# A nanobody against a Sporomusa spore coat protein

The helical face of this spore coat protein from Sporomusa sets nonpolar side chains among acidic ones. A binder must cover greasy surface without depriving the neighbouring carboxylates of the hydrogen bonds they make with water.

Target sequence: MNQTIPNSLTDRDIVMNMLKDSKFALNSMSMALMETTNSQLRDIITNDFMASINEHYALSDLAISKQWYMAYLTPQEQLRNQLLLINQTNNI

Starting nanobody: QVQLQESGGGLVQAGGSLRLSCTYSGQDFSFSIMGWFRQAPGKERETVATIFSTGGSTQYADAVKGRFTISRDNAKDTVYLEMNSLKPEDTAVYYCASFNLSSGDSLWDNWGQGTQVTVSS

Backbone model:
């Protein structure tokens, strides 16, 4: 049996915190893009923004595949979330 | 194939400082999340610090916050751990690891061989 120290940093903690920080970073870069008038700076920020979107999706897909998003949800909440996803794709 | 090599370990007095380096050989360093881990004798390996592929976001174990700093240099394919105010409880083998965002469904899929850090009182 694995004894986890109370202050250990689990893989779930790492990924969920990275997702939080990634959301903040994407918001900040979108704001920077809207305020920037220098074309070379726009190119740099655009490239960083696109790379950060790809990182975010990879982290999000990993968290979903490990069911880390759903680990804190009750079974009713998990079912509700899945029904919402189905309804959006089915245009109900 | 990704290979990771740690360096910079050694013996240091309590209150002292060390800088660990990890060189990454292989493709996609710029798409890899990097981490430092440690394992003391008879204990489970634990996460020390992690850093995003772009270097902008970091995470630290509570036991090292304010004392350790992770950084990366994507031009040199290298990740660093600056360790300050070292304590005897920081004594461990320190490992570098990578998680390649492009490949997908495993966290920490590549590991170095480790470097020993010993902090004497």
């Amino acid at each position: 049996m694995n004894q986890t120290i109370p202050n250990s940093l689990t893989d779930r903690d790492i990924v969920m915190n990275m997702l939080k920080d990634s959301k903040f970073a994407l918001n900040s870069m979108s704001m920077a893009l809207m305020e920037t008038t220098n074309s070379q700076l726009r190119d740099i920020i655009t490239n960083d923004f696109m790379a950060s979107i790809n990182e975010h999706y990879a982290l999000s897909d990993l968290a979903i595949s490990k069911q880390w998003y759903m680990a804190y949800l009750t079974p009713q909440e998990q079912l509700r979330n899945q029904l919402l996803l189905i309804n959006q794709t089915n245009n109900i | 194939q990704v290979q990771l090599q740690e360096s910079g370990g050694g013996l240091v007095q309590a209150g002292g400082s060390l800088r660990l380096s990890c060189t990454y050989s292989g493709q996609d360093f710029s798409f890899s999340i990097m981490g430092w881990f440690r394992q003391a004798p008879g204990k489970e390996r634990e996460t020390v610090a992690t850093i995003f592929s772009t270097g902008g976001s970091t995470q630290y174990a509570d036991a090292v916050k304010g004392r350790f700093t992770i950084s990366r240099d994507n031009a040199k394919d290298t990740v660093y751990l600056e360790m300050n105010s070292l304590k005897p409880e920081d004594t461990a083998v320190y490992y570098c690891a990578s998680f390649n965002l492009s490949s997908g469904d495993s966290l920490w899929d590549n590991w170095g061989q480790g470097t020993q850090v010993t902090v004497s009182s």

Every structure and outcome here is computed, and none has been measured. Numbering runs sequentially along each chain, and residues belong to the nanobody unless marked as the target's. The starting design, our first baseline, has no reliably predicted binding mode.

## I33E, S57G and F99L

Combining I33E, S57G and F99L, one swap in each CDR loop, is predicted to weaken binding. Neither design docks convincingly, so contacts cannot explain the loss.

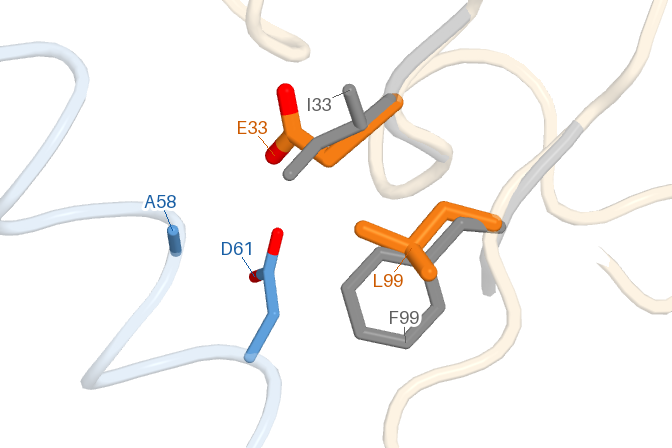
I33E and F99L near target A58 and D61, with the old binder overlaid on the new pose, old side chains gray, new ones orange and target residues blue. The close-ups each come from a single predicted structure, whose polar contacts are dashed; only those that persist from model to model count as bonds in the text.

## L107E

L107E in CDR3 gives a predicted loss. A carboxylate replaces a nonpolar side chain, and the nanobody's placement remains uncertain.

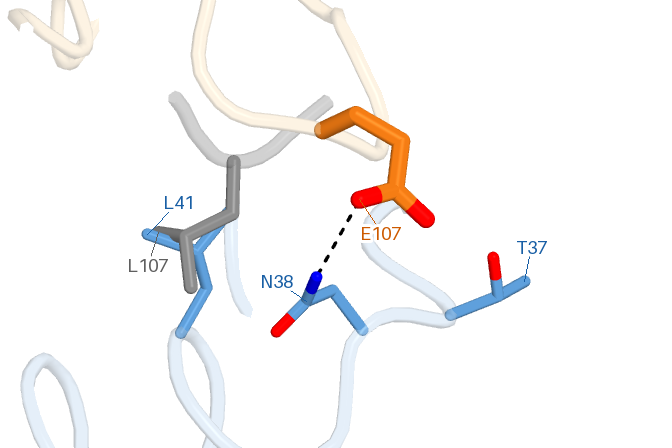
L107E near target T37, N38 and L41, with the old binder overlaid on the new pose.

## T54V, L101D and L107R

The mutant carrying T54V, L101D and L107R is expected to be a weaker binder. With two new charges in CDR3, it still has no dependable interface to interpret.

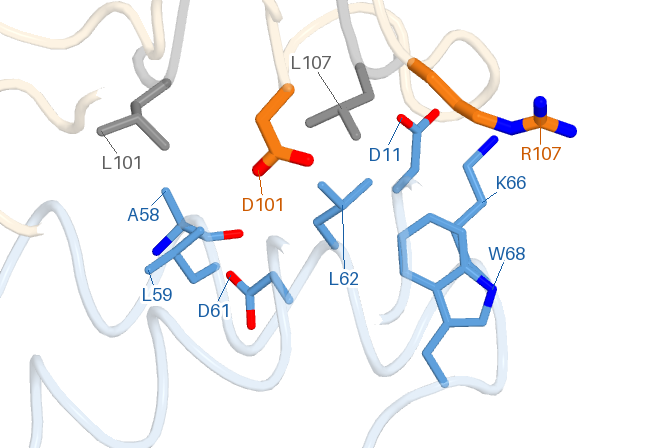
L107R and L101D near target D11, A58, D61 and L62.

## L107F

With L107F, the modelled interface improves, and this mutant becomes the baseline. A defined complex emerges, with the ring against target D11, I14, V15 and L62. This largely nonpolar patch probably suits a broad hydrocarbon face better than the smaller leucine or a charged group.

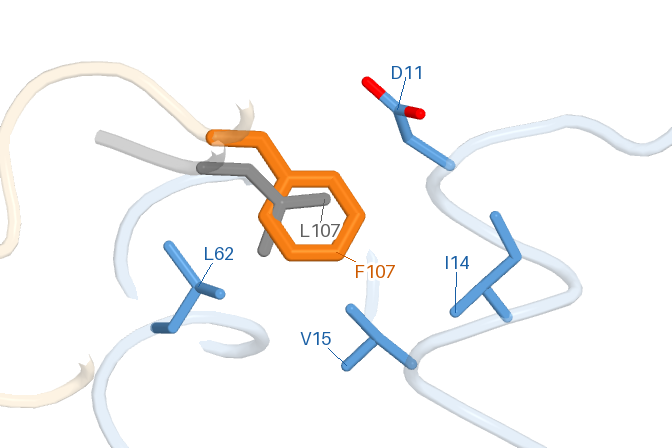
L107F with target D11, I14, V15 and L62.

## G55L

G55L in CDR2 leaves predicted binding about the same and is not retained. Glycine has no lasting contact, whereas leucine reaches target S22. Contacts also form elsewhere with target N54, E55 and A58, but F107 leaves target I14, so gains and losses may cancel.

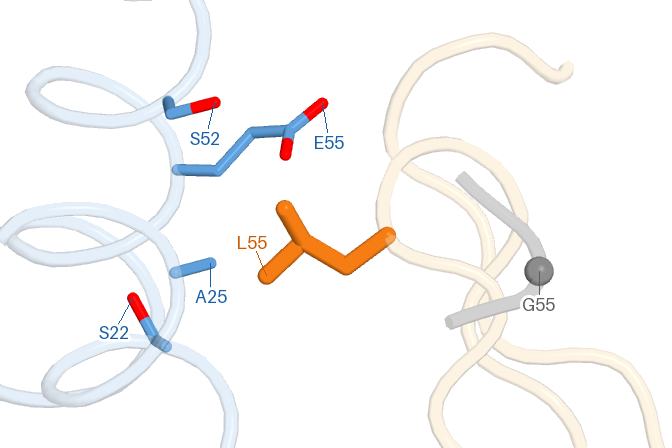
G55L near target S22, A25 and E55, with the old binder overlaid on the new pose.

## F52L, G55L and N100S

Together, F52L, G55L and N100S are predicted to stabilize the complex, and all three enter the baseline. L52 preserves phenylalanine's contacts with target M18 and L59 and adds target E55. L55 now lies across target D21, S22 and A25, while its backbone and that of T54 hydrogen-bond to target E55. Position 100 makes no steady contact either way.

Since G55L alone is neutral, its companions appear to matter. The smaller residue at 52 may let the loop settle around the carboxylate, though no mutant isolates that effect.

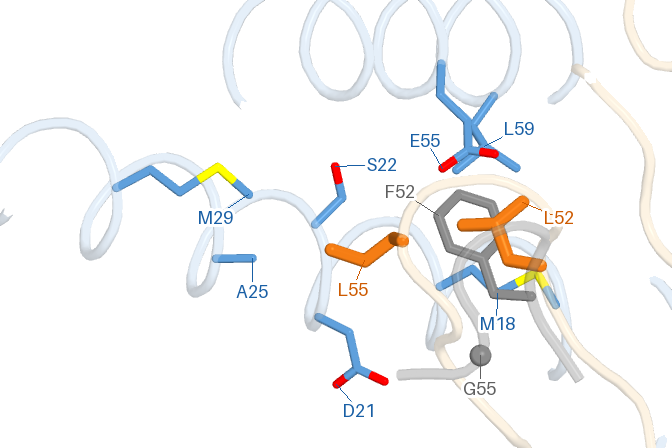
F52L and G55L with target M18, D21, S22, A25, E55 and L59.

## F31L, T54P and F107W

F31L, T54P and F107W bring a large predicted loss. In CDR1, L31 loses phenylalanine's contact with target N54. Proline, lacking both a backbone NH and a hydroxyl, forfeits threonine's hydrogen bonds to target E55, and the bond from S53 goes too. W107 keeps most of the old packing but leaves target W68. Stripping partners from the carboxylate is a plausible cause, though any of the swaps may contribute.

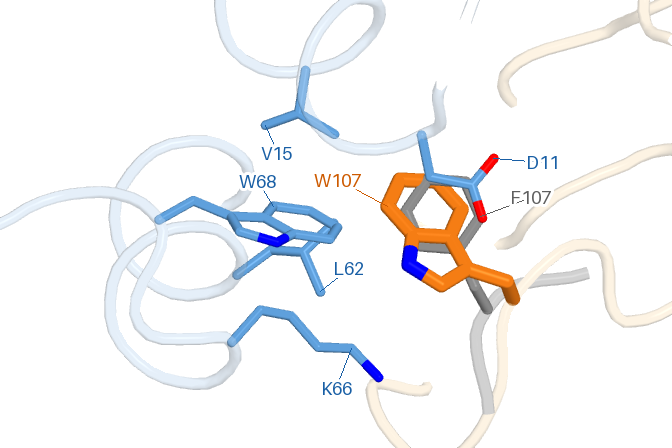
F107W with target D11, V15, L62 and W68.

## F31Y, L55F and T58V

The modelled interface deteriorates with F31Y, L55F and T58V. Y31 adds a hydrogen bond to target N54, and V58 grazes target D21. F55, however, loses leucine's packing on target D21 and its backbone bond to target E55, which may outweigh those additions.

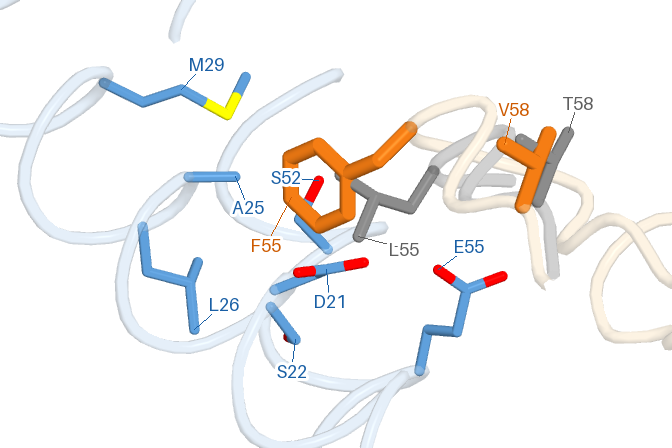
L55F and T58V near target D21, S22, A25 and E55.

## L55Y

L55Y alone is predicted to destabilize the complex. Tyrosine lies against target M29 and S52, abandoning target D21, S22 and A25 and the backbone bond to target E55. Taken with the phenylalanine mutant, this suggests that a ring fits poorly where leucine sits.

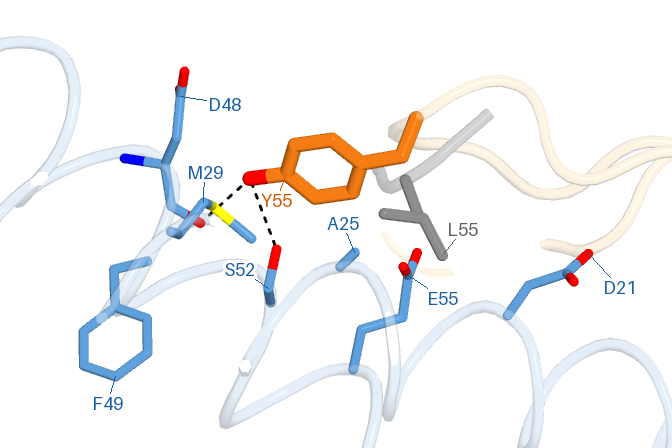
L55Y near target D21, A25, M29, S52 and E55.

## F31Y, T50W and S57T

The mutant with F31Y, T50W and S57T is expected to be a much weaker binder. The original residues touch target N54, I14 and D21, respectively, but the mutant cannot be placed reliably. Crowding by tryptophan at 50 is one possibility, untested on its own.

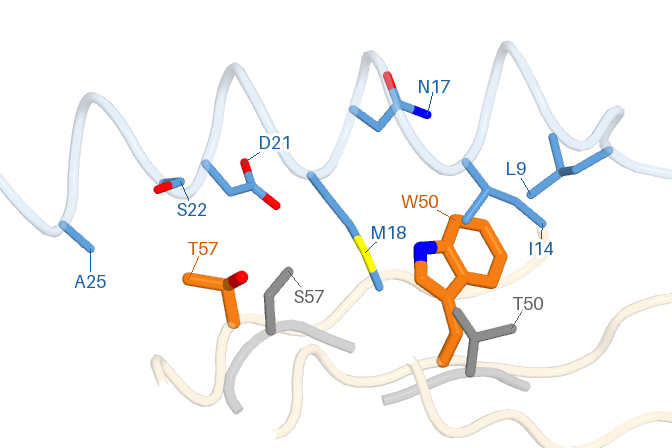
T50W and S57T near target I14, N17, M18 and D21.

## D28S, S53G and T54G

D28S, S53G and T54G are predicted to strengthen binding and join the baseline. Position 28 stays out of steady contact. The glycines give up side-chain hydrogen bonds to target E55, but the backbone bond from 54 survives. Among other adjustments, F31 gains target A58 and Q59 gains target M18. The hydroxyls therefore seem dispensable, and a more flexible turn may seat the loop better.

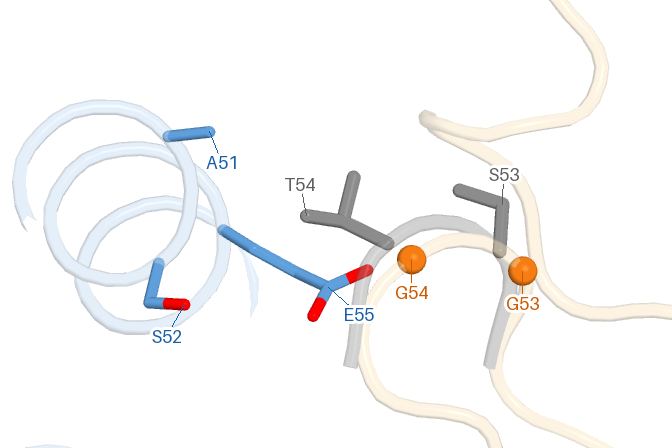
T54G and S53G near target A51, S52 and E55.

## L101T

L101T produces a predicted loss. Both side chains touch target A58, but packing rearranges elsewhere: despite some new contacts, F31 leaves target A58, L52 leaves target L59, and L55 leaves target D21. The shorter, more polar threonine may support the surrounding fit less well.

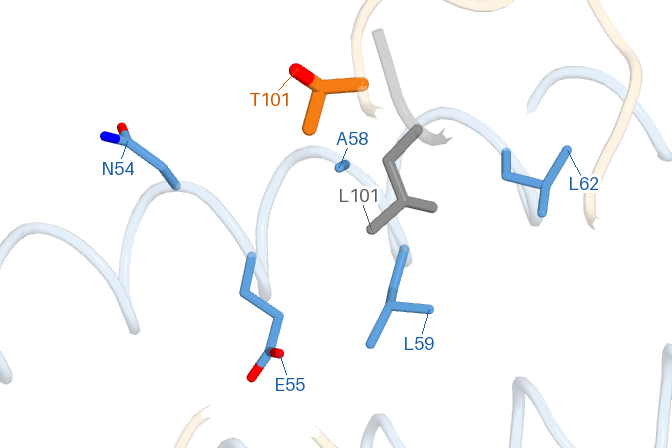
L101T near target A58, L59 and L62.

## F31N, L101V and W108R

F31N, L101V and W108R are predicted to weaken binding sharply. In the baseline, F31 and L101 meet at target A58, and W108 hydrogen-bonds to target D11. The mutant has no trustworthy docking geometry. Losing so much nonpolar surface is a likely reason, but the swaps cannot be separated.

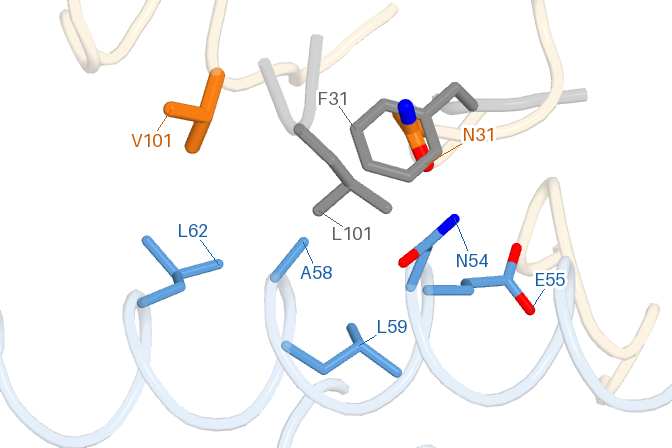
L101V and F31N near target N54, E55 and A58, with the mutant overlaid on the earlier pose.

## S57D

S57D is predicted to destabilize the complex. Serine hydrogen-bonds to target D21, whereas aspartate puts a second negative charge beside it. Exchanging a hydrogen-bond donor for a repelling group probably accounts for the loss.

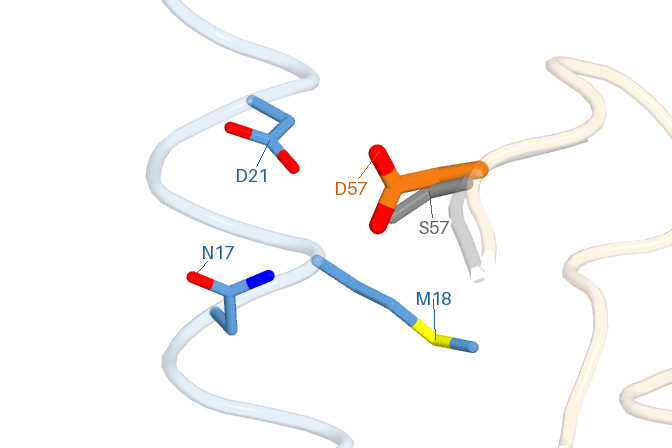
S57D with target N17, M18 and D21.

## T50G

After T50G, predicted binding is essentially unchanged, and the baseline keeps threonine. Packing on target I14 gives way to a glancing contact with target M18, suggesting that this side chain contributes little.

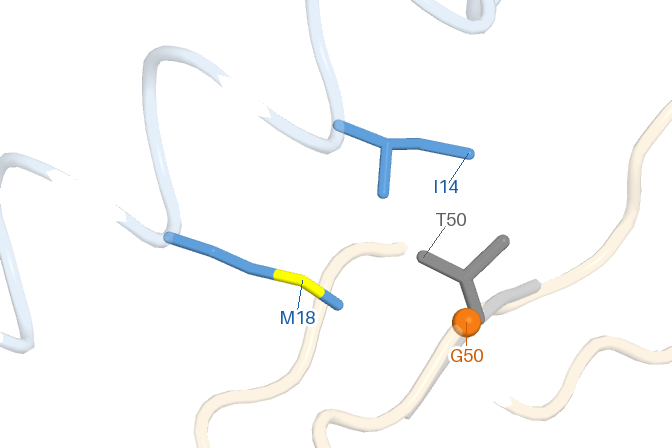
T50G with target I14 and M18.

## G54S, S57L and L101Y

With G54S, S57L and L101Y, the modelled interface deteriorates. S54 adds hydrogen bonds to target S52 and E55, and Y101 still meets target A58, but L57 cannot replace serine's hydrogen bond to target D21. The nanobody shifts, and F31, L52 and L55 each lose some of their former packing. The new polar contacts apparently fail to compensate.

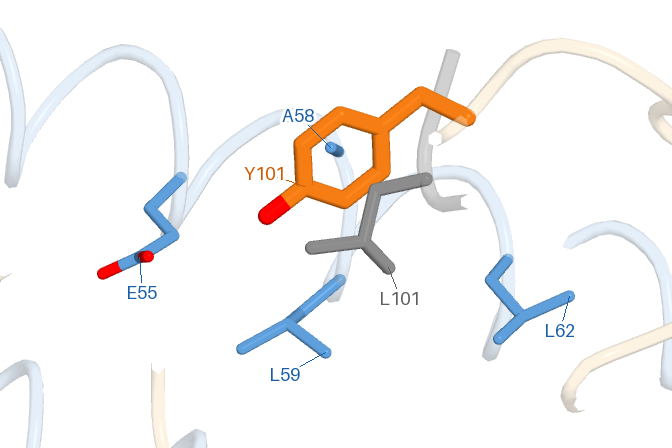
L101Y near target E55, A58, L59 and L62.

## G53T

G53T yields a predicted gain and is kept. Threonine, like glycine, only brushes target E55, so the contacts do not explain the result. A branched residue might help by restricting the loop's shape.

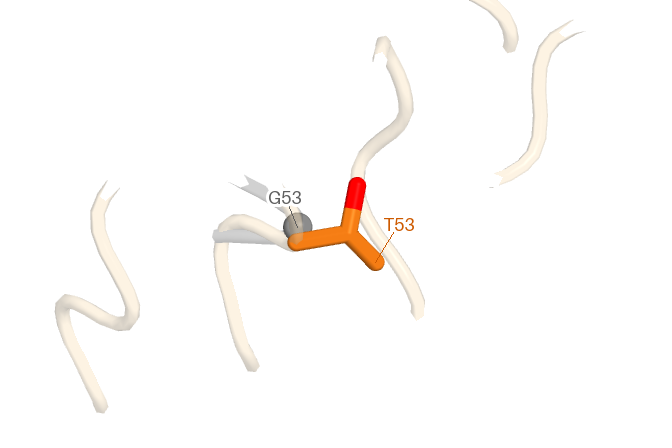
G53T, with no target residue close enough to be drawn.

## The resulting design

The G53T mutant is the best overall and is expected to be a much stronger binder than the start, with a confidently modelled interface. Relative to the starting nanobody, it carries D28S, F52L, S53T, T54G, G55L, N100S and L107F.

Final sequence: QVQLQESGGGLVQAGGSLRLSCTYSGQSFSFSIMGWFRQAPGKERETVATILTGLGSTQYADAVKGRFTISRDNAKDTVYLEMNSLKPEDTAVYYCASFSLSSGDSFWDNWGQGTQVTVSS

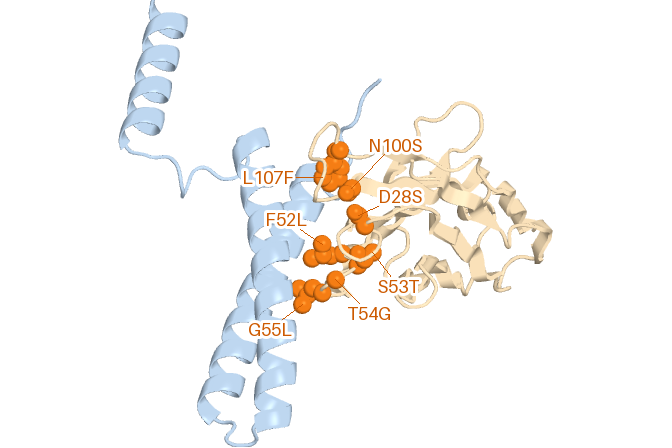
The final complex, with the target pale blue, the nanobody pale orange and side chains that differ from the start as orange spheres.

## What this target wants

The predictions favor nonpolar cover along the helices. Phenylalanine at 107, against target D11, V15 and L62, has the clearest support from a single swap. Leucine at 52 covers target M18 and L59, leucine at 55 fits across target D21, S22 and A25, and F31 and L101 converge on target A58.

They also favor hydrogen-bond donors at the acids: the backbone of 54 and 55 for target E55, serine at 57 for target D21, and W108 for target D11. Q59 and the framework residues T47 and D62 add hydrogen bonds to target N17, the L9 backbone and N7, respectively. Beside glycine at 54, threonine is preferred to glycine at 53.

The swaps to avoid are an acid at 57 or 107, an aromatic ring at 55 and threonine at 101. Proline at 54, tryptophan at 50 and removal of the rings at 31 and 108 are also suspect, although their large predicted losses come only from combined swaps.